The site on this GIY-YIG nuclease family protein posed a problem of mixed chemistry. Its helices and strands presented aliphatic and aromatic surfaces among lysines, arginines and polar groups, so an antibody had to cover the greasy parts without stranding charges or hydrogen-bonding partners. All structures and outcomes here are computational predictions, not experimental measurements of binding.

The target sequence was: MTEDKFFVYILRSLRQSDKVYVGFTTNIQRRLDEHNAGTQTYFHRYAPWKLITYVVFHDRTTALAFEQYLKSPSGKAFAVKHLLPPVQN

The starting antibody Fv was: VH: EVQLVESGGGLVQPGGSLKLSCAASGFPVGFFFSHWVRQASGKGLEWVGRIDSKADGGATAYAASMRGRLTISRDDSKNTAFLQMNSLKSDDTAMYYCVIPFSENQSQWGQGTLVTVSS VL: DIVMTQSPLSLSVTPGEPASISCRSSQSDDETFINHNFEWYLQKPGQSPQPLIYLLPMLESGVPDRFSGSGSGTDFTLKIIRVEAEDAGTYYCMQKSDWRLTFGQGTRLEIK

Folding the sequences together gives this model.
Amino acid sequence: MTEDKFFVYILRSLRQSDKVYVGFTTNIQRRLDEHNAGTQTYFHRYAPWKLITYVVFHDRTTALAFEQYLKSPSGKAFAVKHLLPPVQN
Amino acid sequence: EVQLVESGGGLVQPGGSLKLSCAASGFPVGFFFSHWVRQASGKGLEWVGRIDSKADGGATAYAASMRGRLTISRDDSKNTAFLQMNSLKSDDTAMYYCVIPFSENQSQWGQGTLVTVSS
Amino acid sequence: DIVMTQSPLSLSVTPGEPASISCRSSQSDDETFINHNFEWYLQKPGQSPQPLIYLLPMLESGVPDRFSGSGSGTDFTLKIIRVEAEDAGTYYCMQKSDWRLTFGQGTRLEIK
């Protein structure tokens, strides 16, 4: 039995390492390819993007709520503290 | 099926009060930020305020033009968000919408409820 | 506060001709989290605003492919390759940054 998967993901720009993006998708690889393909000009500005972290949910509403949380002030603080790797010197 | 339905609009005299409701179905309203947006006849869309999700502490924020006259709240047991409006003025006459902005999906809008402030 | 500025505010177009509407955000690009969730909406008379385009490179389901959106930094453009009568209405850009919703003034599109 195949369960539906809902991904909340975080990308870091390889061009400008202080830039991150939080998103939601049902297909991680397709979405990463879309971010890197340059069809959206402001995503292309920071391309290429690297997948840093993702969380998988089996409930769509829960995944969407978590994505919204990570984009909130408190969620950004949580992501910086717990989900983003430290910058190496 | 996700749905938002506003209610509680109507005719009110200047200085009066109204409480608008935004009933959500298909998802728990407290999981998301809930926004209120208004539009006066022939005018543009204006953000009025929001209430944060339960996970973010349920804090509220308001447009500067509305500060002191509005209170946004949520009752999770009714799956409903509310907009309490006080000291209403004629220029508060507008269609009022509740909006839940899902990040990478289209934002969900209700059909609106009309508020008319007239002597 | 963020200000969204649309241009033009009114546009009259012959059917079959192209249309272009621009939107500029006052928000700075120096944030750590890229959170420029731009949406374009069409509002027909007597209706709620209806979504057309969201931030990632996708049209909303059911939106004709004659609509396209583009943008860089704080400047965004909605284009219609060949305007049809059903495209008449008021177009709004909206930004979903910093947990508020910010709208452009609207652009009224009339069909000649």
């Amino acid at each position: 039995m195949t369960e539906d998967k809902f991904f909340v993901y975080i990308l870091r720009s390889l061009r400008q390492s202080d830039k991150v993006y939080v998103g939601f998708t049902t297909n991680i690889q397709r979405r990463l390819d879309e971010h890197n393909a340059g069809t959206q000009t402001y995503f292309h500005r920071y391309a290429p993007w690297k997948l840093i972290t993702y969380v998988v949910f089996h409930d769509r509403t829960t995944a969407l709520a978590f994505e919204q949380y990570l984009k909130s002030p408190s969620g950004k603080a949580f992501a910086v503290k717990h989900l983003l790797p430290p910058v190496q010197n | 099926e996700v749905q938002l339905v506003e209610s509680g609009g109507g005719l009110v005299q200047p200085g009066g009060s109204l409480k608008l409701s935004c009933a959500a179905s298909g998802f728990p309203v407290g999981f998301f930020f809930s926004h209120w947006v208004r539009q006066a006849s022939g005018k543009g869309l204006e953000w009025v305020g929001r209430i944060d999700s339960k996970a973010d502490g349920g804090a509220t924020a308001y447009a500067a033009s509305m500060r002191g006259r509005l209170t946004i709240s949520r009752d999770d047991s009714k799956n409903t968000a509310f907009l309490q409006m006080n000291s209403l003025k004629s220029d508060d006459t507008a269609m009022y919408y509740c909006v839940i902005p899902f990040s990478e999906n289209q934002s969900q809008w209700g059909q609106g409820t009309l508020v008319t402030v007239s002597s | 506060d963020i200000v969204m500025t649309q241009s033009p505010l009114s546009l009259s177009v012959t059917p079959g001709e192209p249309a272009s509407i621009s939107c500029r955000s006052s928000q700075s690009d120096d944030e750590t989290f890229i959170n420029h969730n731009f949406e374009w909406y069409l509002q027909k008379p007597g209706q709620s605003p209806q979504p057309l385009i969201y931030l990632l490179p996708m049209l909303e389901s059911g939106v004709p492919d004659r609509f396209s959106g583009s943008g860089s930094g704080t400047d965004f453009t909605l284009k219609i390759i060949r305007v049809e009568a059903e495209d008449a209405g008021t177009y709004y850009c909206m930004q979903k940054s910093d947990w508020r919703l910010t709208f452009g003034q609207g652009t009224r599109l009339e069909i000649k």

H: and L: mark the antibody's heavy and light chains, each numbered sequentially, and residues without a prefix belong to the target. Each mutant was built from, and compared with, the best design so far, called the incumbent.

The first mutant, H:Asp56Ala, was expected to be a much stronger binder than the start and became the incumbent. In CDR-H2, the aspartate had hydrogen-bonded to Ser72 and Ser74. Alanine kept only a backbone hydrogen bond to Ser74, while neighbouring H:Ala55 settled against Tyr69 and H:Glu104 lost its bond to Tyr9. A carboxylate is costly to strip of water, and these serines may not have repaid that cost.

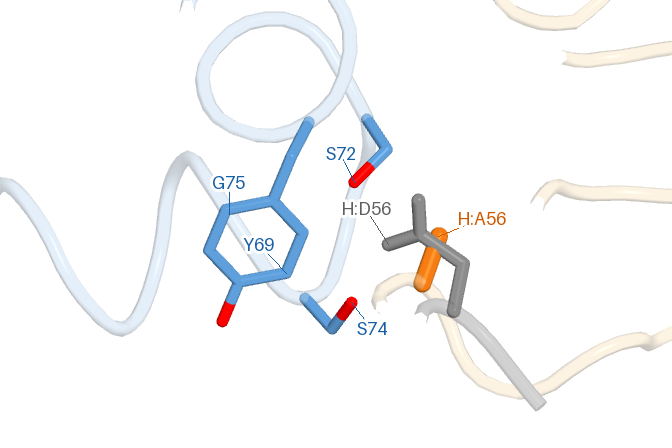
H:Asp56Ala beside Tyr69, Ser72 and Ser74, with the old side chain gray, the new one orange and target residues blue. These views use one predicted model apiece and draw its polar contacts as dashes; the discussion ignores those that don't recur across predictions.

H:Phe31Val + L:Ile34Leu + L:His36Val came out behind in the prediction. In CDR-H1, the valine traded the ring's contact with Thr61 for Leu64, and adjacent H:Phe32 slipped off Thr61 and Ala65. In CDR-L1, the leucine added Trp49, but L:Val36 only grazed Tyr42, where histidine had rested against Tyr21, Tyr42 and Phe43. Shrinking either ring could have cost packing.

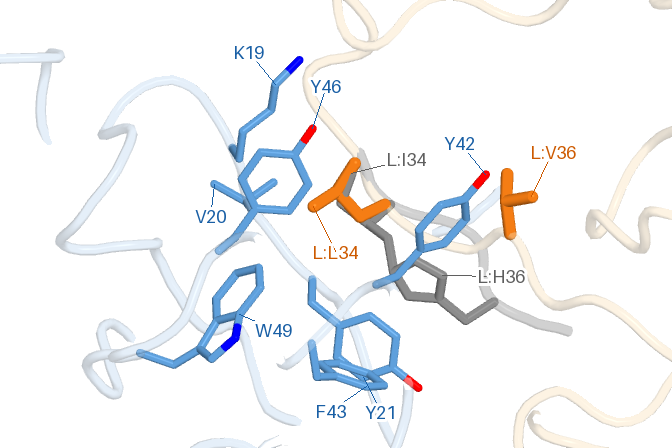
L:Ile34Leu and L:His36Val among Tyr21, Tyr42, Phe43, Tyr46 and Trp49.

With H:Phe32Val + L:Phe33Glu, the antibody was expected to be a far weaker binder, and no reliable complex could be modelled. H:Phe32 had lain along a helix, touching Thr61, Leu64, Ala65 and Gln68. L:Phe33 had nestled among Val20, Val22, Lys76, Ala79 and Val80. Valine offers less surface than a ring, and glutamate suits a largely hydrophobic pocket poorly, so either change might have been responsible.

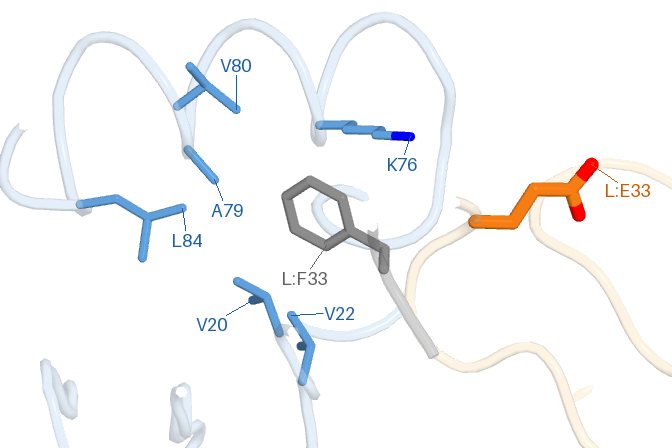
L:Phe33Glu with Val20, Val22, Lys76, Ala79 and Val80.

H:Gln106Glu + L:Thr32Met + L:Pro57Ser came out ahead in the prediction and was carried forward. In CDR-H3, a glutamine with no persistent contact became a glutamate paired with Arg60, and H:Glu104 gained a salt bridge to Lys71. L:Met32 kept the threonine's backbone hydrogen bond to Val20 and laid its longer side chain on Val20 and Val80. In CDR-L2, serine only brushed Gln40, against which proline had packed. Charge pairing and added hydrophobic cover were both plausible contributors, though neither was tested alone.

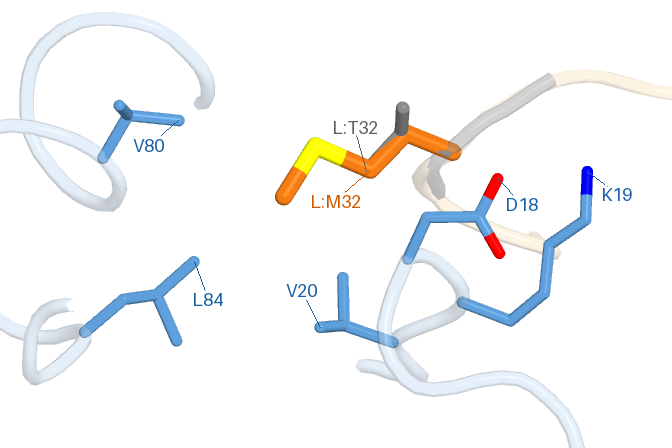
L:Thr32Met near Val20, Val80 and Leu84.

The combination H:Phe31Ile + L:Leu55Asn was expected to be a weaker binder. Isoleucine still reached Thr61 and Ala65, but the polar asparagine gave up the leucine's packing on Phe43. The salt bridges to Arg60 and Lys71 also disappeared, and new hydrogen bonds from H:Ser103 and H:Glu104 apparently did not compensate.

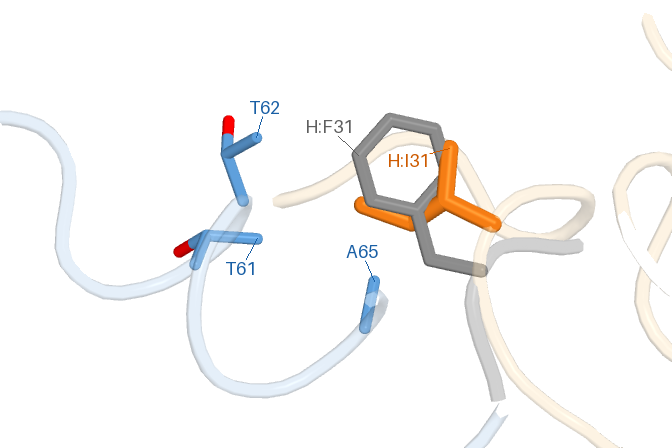
H:Phe31Ile next to Thr61, Thr62 and Ala65.

H:Pro28Glu + H:Phe31Val + H:Phe33Met, all in CDR-H1, fell far behind in the prediction. The proline had only skimmed Thr61, and glutamate found no lasting partner. H:Val31 hardly reached Thr61 and Ala65, while H:Met33 preserved the interactions with Gln68 but lost Ser72. H:Ala55 also left Tyr69. Together, the changes seemed to loosen the heavy chain's hold on this helix.

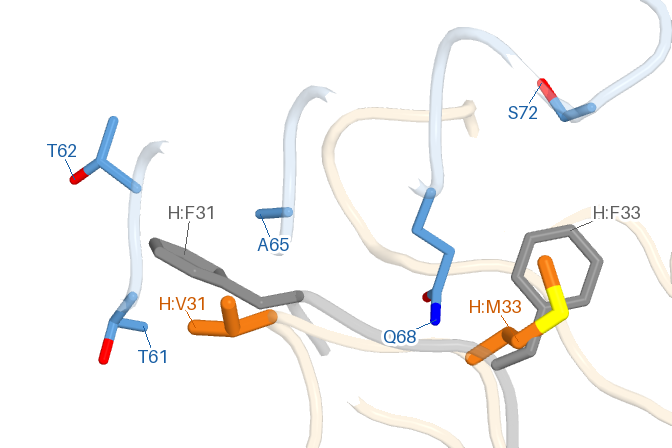
H:Phe31Val and H:Phe33Met alongside Thr61, Ala65, Gln68 and Ser72.

On its own, H:Phe31Leu gave what was expected to be a weaker binder. Leucine touched Ala65 but no longer Thr61, and the bridge from H:Glu104 to Lys71 was lost. This single change suggested that hydrophobicity alone was insufficient here, and that the broad ring covered the helix better. The earlier valine and isoleucine mutants fitted that reading.

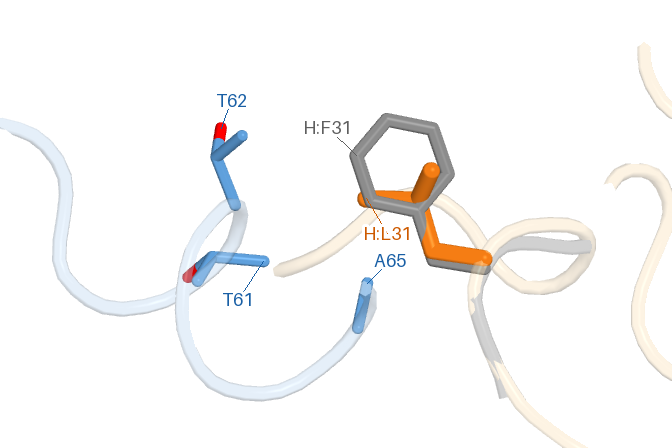
H:Phe31Leu facing Thr61, Thr62 and Ala65.

The prediction placed H:Phe32Tyr + H:Ala55Leu behind the incumbent. Tyrosine retained Thr61, Leu64 and Gln68 but lost Ala65. The leucine added Phe66 to the alanine's contact with Tyr69, and L:Asp98 formed a salt bridge with Lys76. The hydroxyl may have shifted a snugly fitted ring, or the leucine may have crowded its surroundings, but the contacts did not settle the matter.

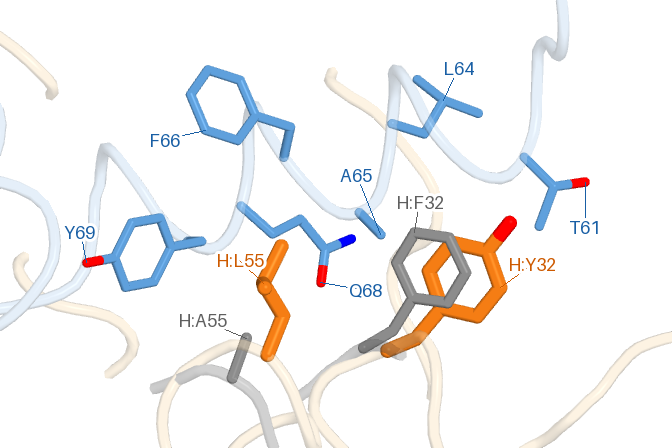
H:Phe32Tyr and H:Ala55Leu with Thr61, Leu64, Ala65, Phe66, Gln68 and Tyr69.

H:Phe102Arg + L:Asp30Arg came out about level in the prediction, so the incumbent stayed. The CDR-H3 phenylalanine had made only glancing contact with Leu64, Glu67 and Gln68, and its replacement sat near the like charge of Arg60. L:Arg30 lost the aspartate's backbone hydrogen bond to Lys19. New contacts between L:Asn35 and Val22 may have offset these drawbacks. Unlike the closely packed rings, this lightly engaged one appeared dispensable.

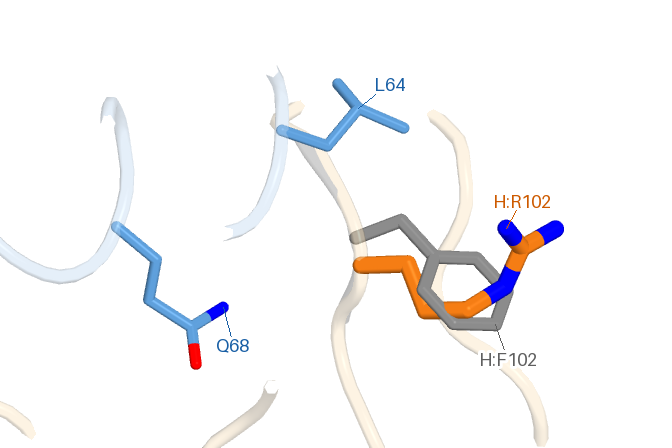
H:Phe102Arg beside Leu64 and Gln68.

L:Ile34Leu + L:Leu56Val was expected to be a stronger binder and took over as the incumbent. L:Leu34 kept the backbone bond to Val20 and the packing on Tyr46 and Trp49, while releasing Lys19, Tyr21 and Phe43. L:Val56 lay against Tyr42 as the leucine had, and L:Leu55 picked up Tyr21. These contacts did not clearly explain the gain, although a more comfortable fit against the aromatics was possible. L:Ile34Leu had also appeared in a losing mutant, a reminder that a combination's result need not apply to each member.

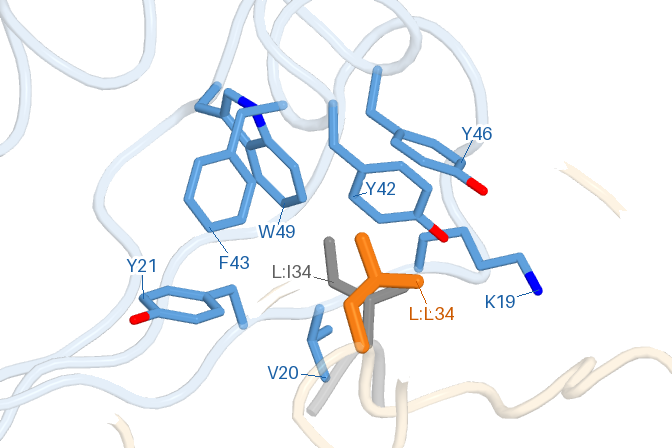
L:Ile34Leu amid Val20, Tyr21, Phe43, Tyr46 and Trp49.

For L:Asn37Ala + L:Glu60Phe + L:Trp99Phe, predicted binding was essentially unchanged, and the changes were not kept. The first two positions had no regular contact with the target before or after. In CDR-L3, phenylalanine lacked the indole NH and lost the hydrogen bond to the Lys71 backbone, but it still packed on Gln68 and Lys71 and added Ser72. A smaller aromatic ring seemed adequate there.

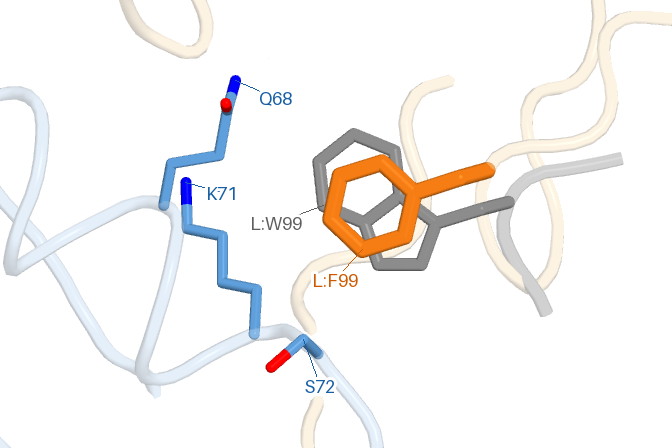
L:Trp99Phe against Gln68, Lys71 and Ser72.

H:Phe32Lys came out far behind in the prediction, with no trustworthy binding pose. A flexible, charged side chain had replaced the ring spanning Thr61, Leu64, Ala65 and Gln68. Because it was the only change, it showed directly how sensitive this position was, probably because lysine could neither reproduce the flat packing nor satisfy its charge on that surface.

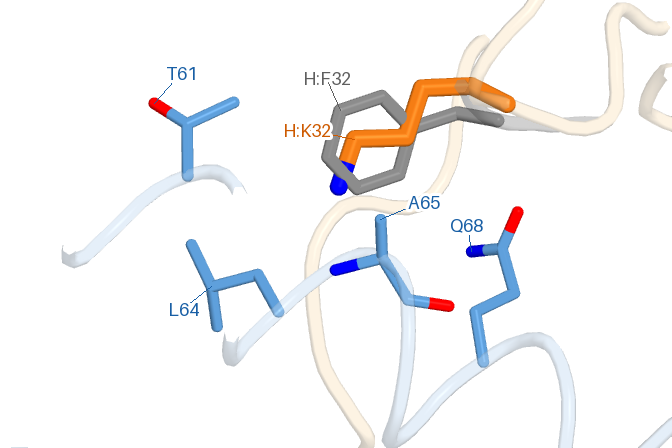
H:Phe32Lys laid onto the incumbent's pose, with Thr61, Leu64, Ala65 and Gln68.

H:Phe32Ser + H:Ala56Phe + L:Trp99Arg was expected to be a much weaker binder, and its placement on the target was likewise uncertain. Serine removed the H:Phe32 ring, phenylalanine added bulk where alanine had just skirted Tyr69, Ser72 and Ser74, and arginine put a positive charge where tryptophan had met Lys71. Losing H:Phe32 might have sufficed, so the other changes could not be judged separately.

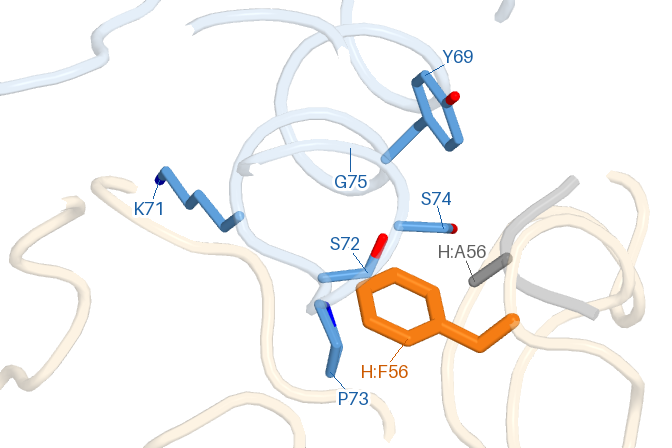
H:Ala56Phe laid onto the incumbent's pose, near Tyr69, Ser72, Pro73 and Ser74.

The prediction put H:Pro28Ile + H:Pro101Val + L:Asn35Arg far behind. H:Ile28 lost the proline's faint touch on Thr61, while H:Val101 maintained the backbone hydrogen bond to Gln68. L:Asn35 had packed on Tyr21 and Lys71 and bonded to the Val22 backbone; arginine gave these up and instead made a backbone hydrogen bond to Tyr42. A bulky cation near Lys71 may have been unwelcome, and removing the prolines may have relaxed the heavy-chain loops.

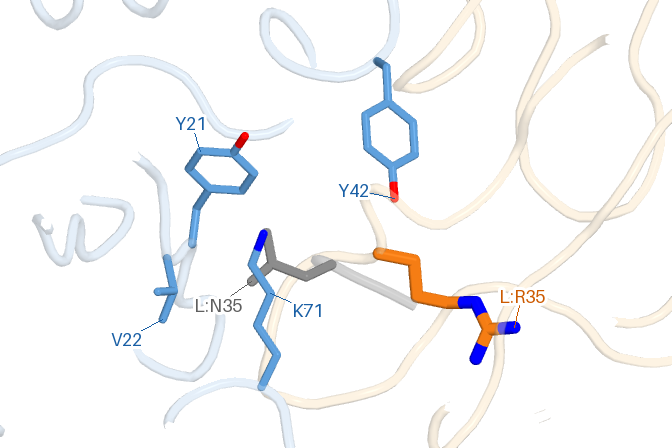
L:Asn35Arg with Tyr21, Val22, Tyr42 and Lys71.

L:Asn35Glu + L:Lys96Asn finished roughly even with the incumbent in the prediction and was not adopted. Glutamate exchanged the asparagine's contacts for a salt bridge to Lys76, apparently a fair trade, while L:Asn96 was as disengaged as the lysine had been. Position L:35 could thus accept an acid, in keeping with the nearby lysines.

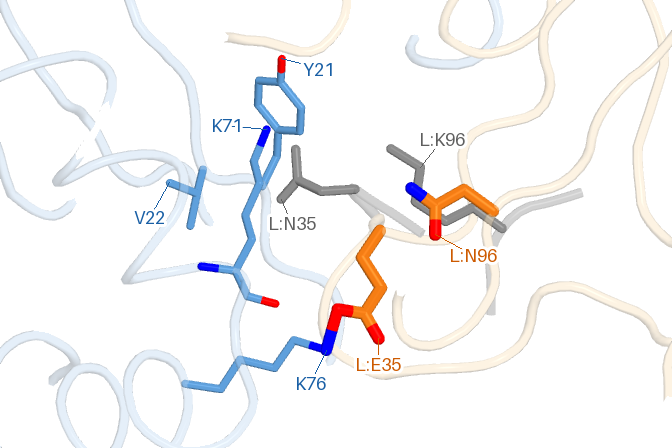
L:Asn35Glu and L:Lys96Asn, shown with Tyr21, Val22, Lys71 and Lys76.

The best design overall carried H:Asp56Ala + H:Gln106Glu + L:Thr32Met + L:Ile34Leu + L:Leu56Val + L:Pro57Ser. It was expected to be a far stronger binder than the start, and its interface was modelled with confidence.

Its sequence was: VH: EVQLVESGGGLVQPGGSLKLSCAASGFPVGFFFSHWVRQASGKGLEWVGRIDSKAAGGATAYAASMRGRLTISRDDSKNTAFLQMNSLKSDDTAMYYCVIPFSENESQWGQGTLVTVSS VL: DIVMTQSPLSLSVTPGEPASISCRSSQSDDEMFLNHNFEWYLQKPGQSPQPLIYLVSMLESGVPDRFSGSGSGTDFTLKIIRVEAEDAGTYYCMQKSDWRLTFGQGTRLEIK

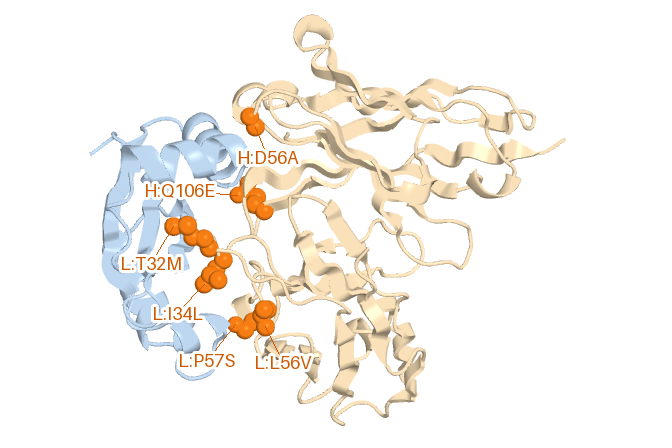
The whole final complex, with the target pale blue, the antibody pale orange and side chains that differ from the start as orange spheres.

For this target, the predictions favored phenylalanine at H:31 and especially H:32, covering the helix from Thr61 to Gln68, with a small, uncharged residue at H:56. They favored designs in which CDR-L1 bonded to the Val20 backbone, L:Met32 and L:Phe33 covered the patch around Val20 and Val80, and aliphatic residues at L:34, L:55 and L:56 met the target's aromatics. Acids at H:104 and H:106 complemented Lys71 and Arg60, and either tryptophan or phenylalanine served at L:99. The clearest things to avoid were an aliphatic replacement at H:31, lysine at H:32 and aspartate at H:56. On evidence from combined changes only, the predictions also discouraged small residues at H:32, charge at L:33, a polar residue at L:55 and arginine at L:35.